Fitting a minibinder to a bacterial DUF2922 protein

A phenylalanine sat in a loop of our target, a bacterial DUF2922 domain-containing protein, near an exposed strand edge and a helix bearing greasy side chains. We followed a 94-residue minibinder against this surface as a script edited it, always working from the current lead, the best design so far. Every structure and outcome here was computed, and none was measured.

The target sequence: MAITTTLRMSFRNQAGKTVSISLDNPKAGLTSAAVEAAMDLMIAKNIFTTSGGDLVSKYDAKLISTDTTDLYNPPA

The starting binder: GVTITFTDENGNVIIATVTADGDTEFRFSPKAASVEAPLSEKDMRRFARESRRLIRRQRKDDPRLARNLIALVGLALILVFGAKDESFLNVDSD

At the outset, the binder's third strand paired with the target's strand at Ser20, Ser22 and Asp24. Its third helix lay across the target's Ile21, Leu23, Met42 and that phenylalanine, Phe48, while its tail reached the target's Leu41, Lys45 and Ile47.

We began with Phe28Arg + Val80Leu. The binder's Phe28, in the pairing strand, made backbone hydrogen bonds to the target's Ser22 and Asp24, and both it and the helical Val80 rested on the target's Leu23. Put simply, the pair made this binder stick far less tightly in the prediction. No reliable pose emerged. A charge beside Leu23 may have been costly, though the edits could not be separated.

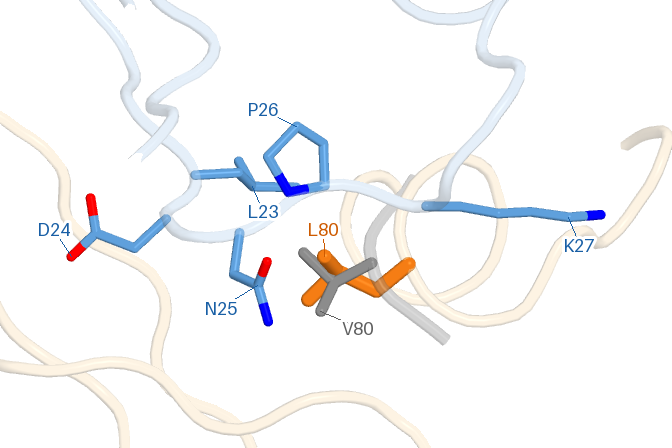
Val80Leu near the target's Leu23, Asn25 and Pro26, with the old side chain gray, the new one orange and target residues blue. Each close-up shows one of several predicted models, with close polar atoms joined by dashes; a bond that most other predictions lack is treated as absent in the text.

Next came Phe26Asp. This strand phenylalanine lay against the target's Val19, Ile21 and Phe48, with its backbone bonded to Ser20 and Ser22. Owing to the edit, the modelled complex weakened sharply. The binder had no convincing placement, probably because a small, charged side chain could not cover that hydrophobic patch.

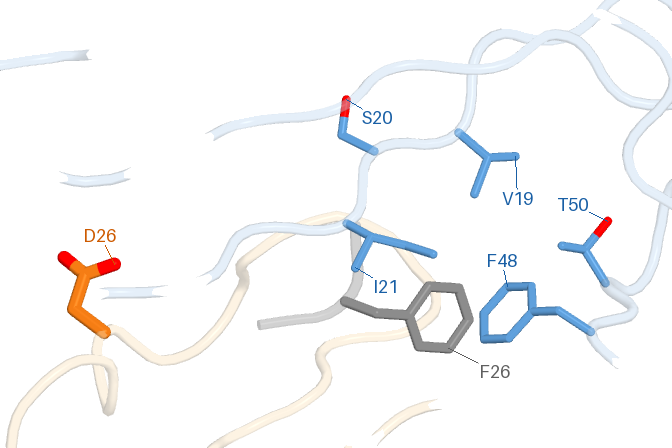
Phe26Asp, laid onto the earlier pose, with the target's Val19, Ile21 and Phe48.

Asn68Trp changed a helix residue that touched the target's Phe48 and hydrogen-bonded to the backbone of Thr49. Against the target, the tryptophan form was predicted to perform far worse than the current lead. Its position was uncertain. The bulky ring likely crowded the loop and could not reproduce the amide's bond.

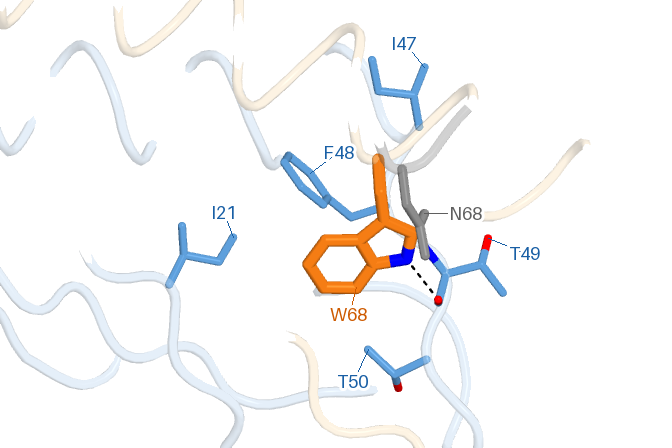
Asn68Trp beside the target's Ile47, Phe48 and Thr49.

We then evaluated Arg27Trp + Ala33Tyr. The binder's Arg27, on the strand, leaned on the target's Ser22 and formed a salt bridge with Asp24; its Ala33, in the first helix, touched Asn25 and made a backbone hydrogen bond to it. This binder was expected to bind much more weakly. It found no dependable pose, and either the missing charge or the added bulk could have been responsible.

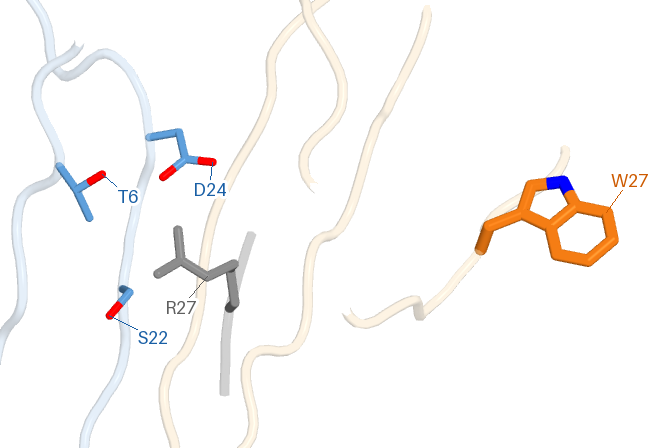
Arg27Trp, laid onto the earlier pose, with the target's Thr6, Ser22 and Asp24.

Ala76Gly removed a methyl group from the third helix, where it only grazed the target's Leu23. The predicted effect on binding was an improvement, and this variant became the current lead. Glycine still only grazed Leu23, but the binder's Pro30 gained a backbone hydrogen bond to the target's Asn25, and its Leu75 reached Leu23, while its Leu79 lost Leu30. Perhaps the extra room let the helix settle differently.

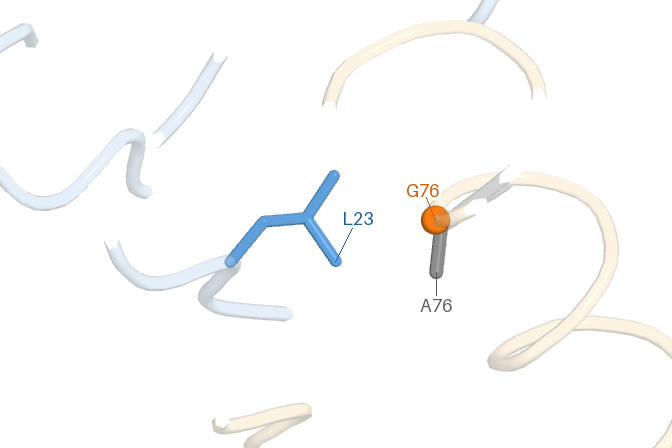
Ala76Gly beside the target's Leu23.

Val80Tyr enlarged a helix residue that now touched the target's Leu23 and Asn25. It greatly weakened predicted binding. Tyrosine lay on the target's Pro26 instead, and the binder's Pro30 lost its hold on Asp24 and Asn25. The ring seemed too large for the valine's niche.

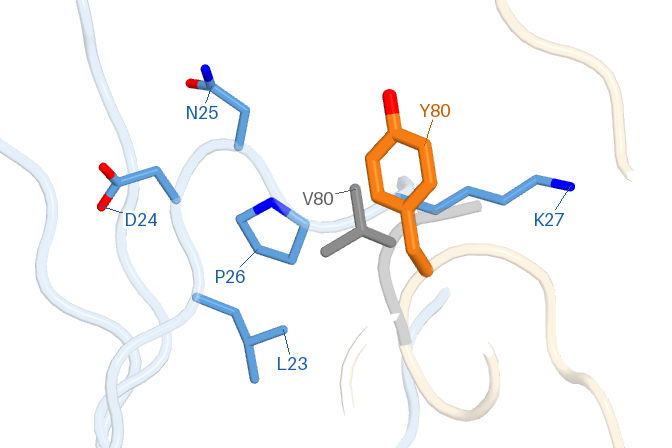
Val80Tyr with the target's Leu23, Asn25 and Pro26.

Asp23His + Leu75Ser altered separate regions. The binder's loop residue Asp23 touched the target's Thr50 and hydrogen-bonded to Ser51, while its helical Leu75 covered Ile21, Leu23 and Met42. Put simply, the modelled binder stuck much less tightly. Histidine merely brushed the target's Ser20, and serine hardly reached Leu23 and Met42. Losing the polar anchor, the hydrophobic cover or both could explain it.

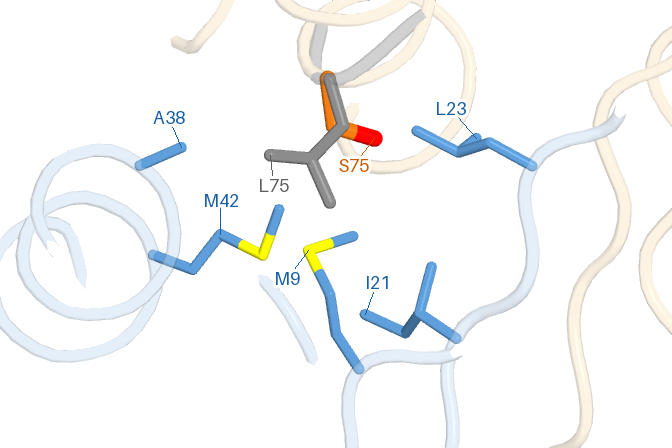
Leu75Ser with the target's Ile21, Leu23 and Met42.

Arg27Gln replaced the strand arginine that touched the target's Ser22 and paired with its Asp24. Owing to this edit, the computed complex weakened greatly. Glutamine still touched Asp24, but without a salt bridge, and the binder's Thr24 lost its backbone bond to the target's Ser20. The charge pair apparently helped hold the strands together.

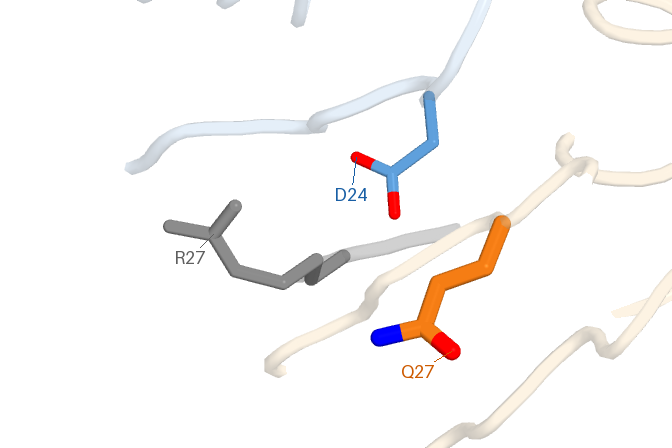
Arg27Gln, with the old binder laid onto the new pose, beside the target's Asp24.

Thr24Asp changed that binder threonine, whose contact was the backbone bond to the target's Ser20. The aspartate form was predicted to perform better than the current lead, and took its place. The bond remained. The binder's Leu75 gained the target's Met9, while its Leu72 lost Ile21 and Phe48 and its Ile70 lost Ile47. These shifts did not clearly explain the gain.

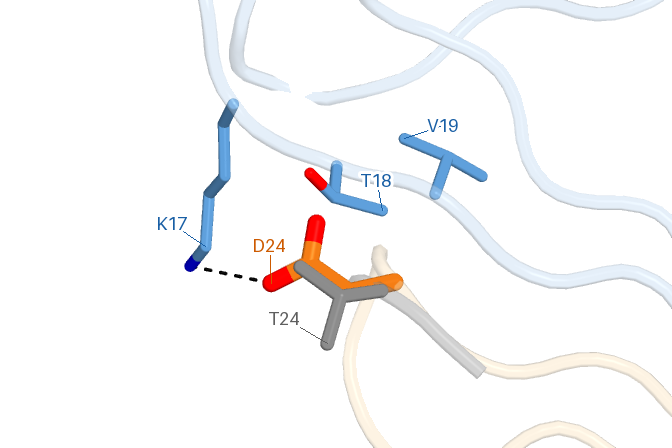
Thr24Asp near the target's Lys17, Thr18 and Val19.

We evaluated Arg27Phe, again replacing the arginine that met the target's Ser22 and Asp24. Predicted binding was far weaker than for the current lead. No trustworthy pose remained. Like tryptophan and glutamine, phenylalanine offered the target's aspartate no positive charge, the simplest explanation for their shared outcome.

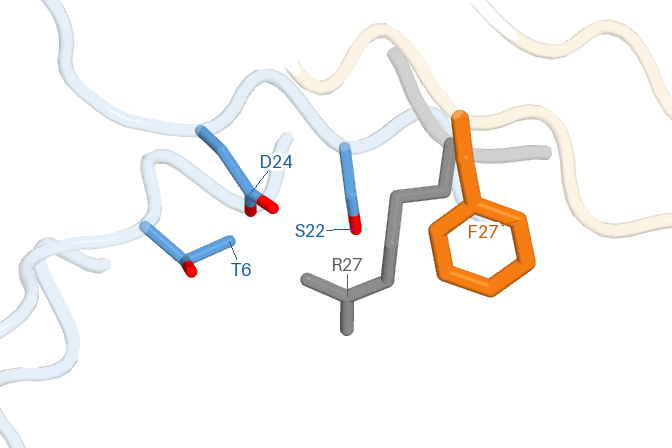
Arg27Phe with the target's Thr6, Ser22 and Asp24.

Arg64Glu reversed a charge on the third helix, where arginine rested against the target's Thr49 and Ser51. Its computed effect on binding was roughly neutral, and the current lead stayed. Glutamate kept the Thr49 contact alone. This arginine had no salt bridge to the target, which may be why its charge mattered little.

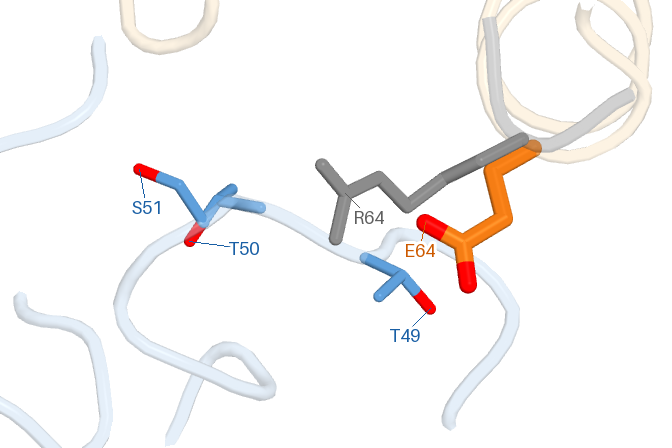
Arg64Glu beside the target's Thr49, Thr50 and Ser51.

Phe26Asn + Ser29His edited the pairing strand. The binder's Phe26 lay on the target's Val19 and Phe48 and bonded through its backbone to Ser20 and Ser22; its Ser29 hydrogen-bonded to Asp24. Together the edits severely weakened predicted binding, leaving no credible pose. This agreed with a need for hydrophobic bulk at position 26, although histidine may have contributed.

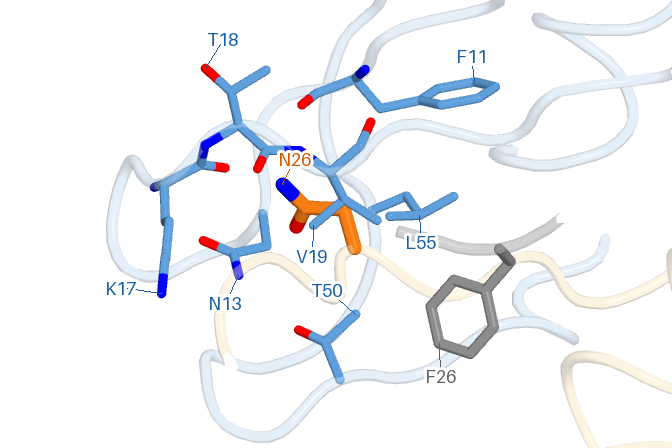
Phe26Asn, laid onto the earlier pose, near the target's Phe11, Val19 and Thr50.

Phe28Val shrank the strand residue that lay on the target's Leu23 and made backbone bonds to Ser22 and Asp24. Put simply, it made the binder stick far less tightly in the model. Yet valine kept those contacts, and the binder's helix even gained some with the target's Ile21 and Phe48. The contacts did not explain the loss; conceivably the ring filled space that valine could not.

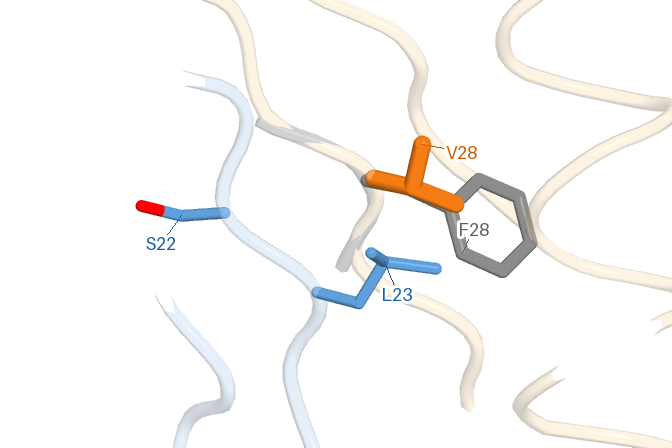
Phe28Val with the target's Ser22 and Leu23.

Asp24Pro replaced the binder's aspartate, whose backbone bonded to the target's Ser20. Owing to the edit, the predicted complex weakened markedly. Proline touched the target's Ile21 and Phe48 and bonded to Ser22 instead, while the binder's Asp23 let go of Ser51. Proline lacks a backbone amide hydrogen, and it probably forced the strand out of register.

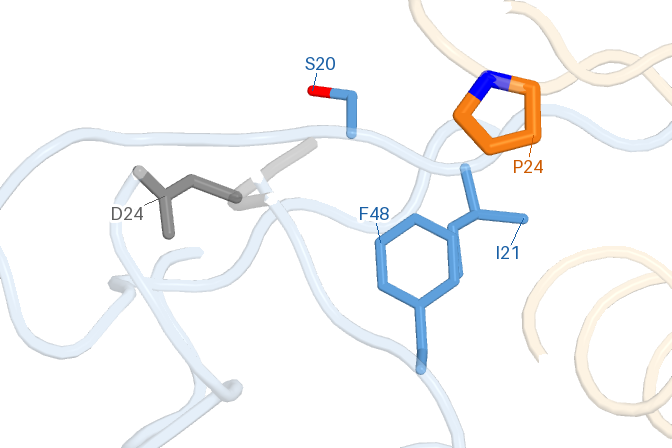
Asp24Pro, with the old binder laid onto the new pose, near the target's Ser20, Ile21 and Phe48.

Asp24Ser + Leu75Thr changed that same Ser20 partner along with the helix leucine, which now touched the target's Met9 and Met42. This form was predicted to outperform the current lead, and both edits were carried forward. Serine kept the backbone bond, and threonine touched the target's Leu23 and Met42. The binder's Leu72 regained Phe48, and its Leu79 regained Leu30. Threonine's methyl may have preserved packing that serine lacked at position 75, but neither edit was isolated.

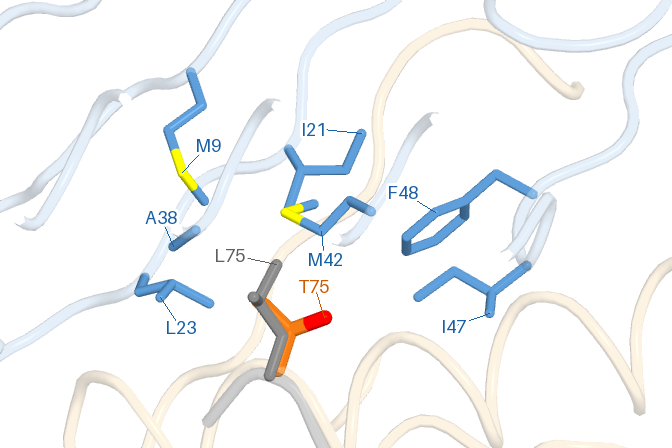
Leu75Thr among the target's Met9, Leu23 and Met42.

We evaluated Leu72Phe + Leu79Met, both in the third helix. The binder's Leu72 touched the target's Phe48; its Leu79 nestled among Met9, Leu23, Leu30 and Ala38, with a backbone bond to Lys27. This binder was expected to bind far more weakly. Phenylalanine added the target's Ile21 and Leu23, and methionine traded Met9 for Val35, but the binder's Thr75 and Val80 both lost Leu23. The new side chains may have displaced their neighbors.

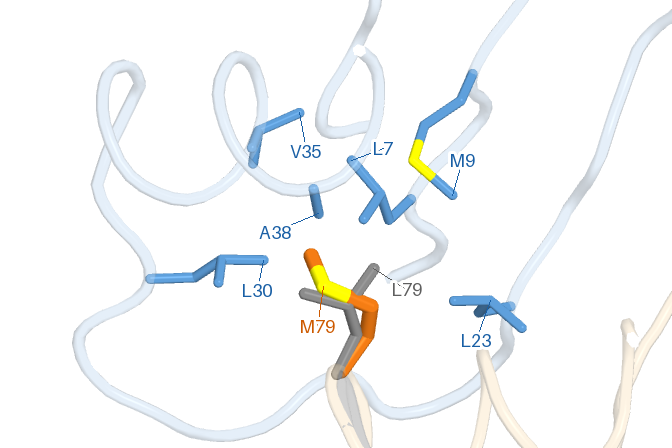
Leu79Met among the target's Met9, Leu23, Leu30, Val35 and Ala38.

Pro30Val + Leu89Val changed the strand's end and the tail. The binder's Pro30 touched the target's Asp24 and made a backbone bond to Asn25, while its Leu89 rested on Leu41, Lys45 and Ile47. The predicted effect was a reduction in binding, so the current lead stood. Val30 scarcely reached Asn25. Val89 kept the leucine's partners, but the binder's Asn90 lost its hydrogen bond to Lys45. Either region could have accounted for the decline.

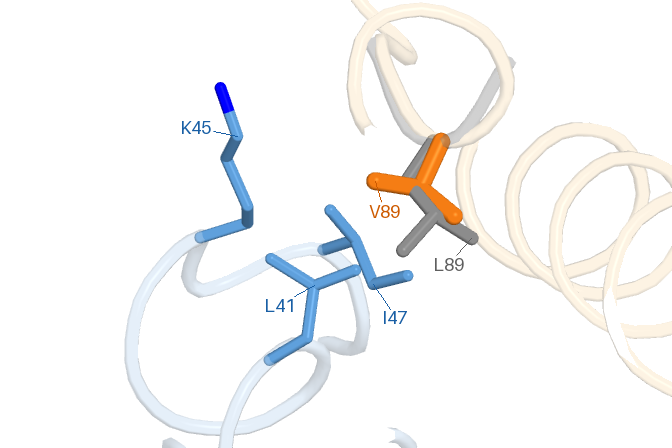
Leu89Val with the target's Leu41, Lys45 and Ile47.

The best design overall was therefore the Asp24Ser + Leu75Thr variant, which differed from the start by Thr24Ser + Leu75Thr + Ala76Gly. Its predicted binding was far better than the starting binder's, and its interface was modelled with confidence.

The final binder: GVTITFTDENGNVIIATVTADGDSEFRFSPKAASVEAPLSEKDMRRFARESRRLIRRQRKDDPRLARNLIALVGTGLILVFGAKDESFLNVDSD

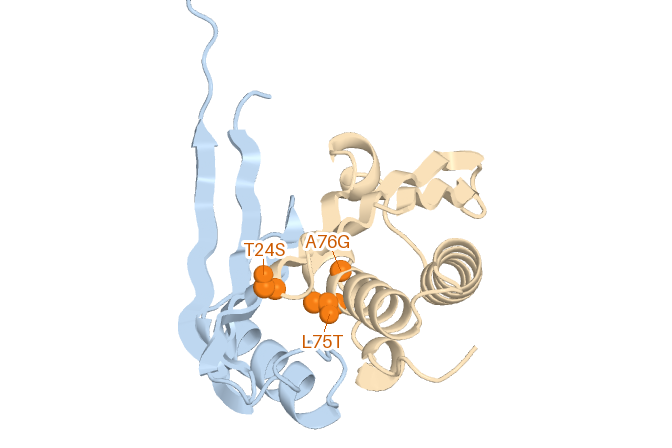
The whole final complex, with the target pale blue, the binder pale orange and side chains that differ from the start as orange spheres.

So what did this target want? The predictions favored a binder strand paired with the target's Ser20, Ser22 and Asp24. On that strand they favored phenylalanine at 26 over the target's Val19, Ile21 and Phe48, phenylalanine at 28 against Leu23, and arginine at 27 facing Asp24. Binder position 24 accepted small polar side chains that preserved the backbone bond.

On the helix, the predictions favored asparagine at 68 for the target's Thr49 backbone, glycine at 76, and compact packing around the target's Leu23 and Met42. The best design supplied that with Thr75, Leu79 and Val80, alongside Leu72 on the target's Phe48. Position 64 tolerated either charge. The binder's Asp23, Ser29, Pro30 and Leu89 looked worth keeping, though each was changed only alongside another edit. The predictions argued against proline at 24, losing the charge at 27, giving up either strand phenylalanine, and forcing large rings into positions 68 or 80.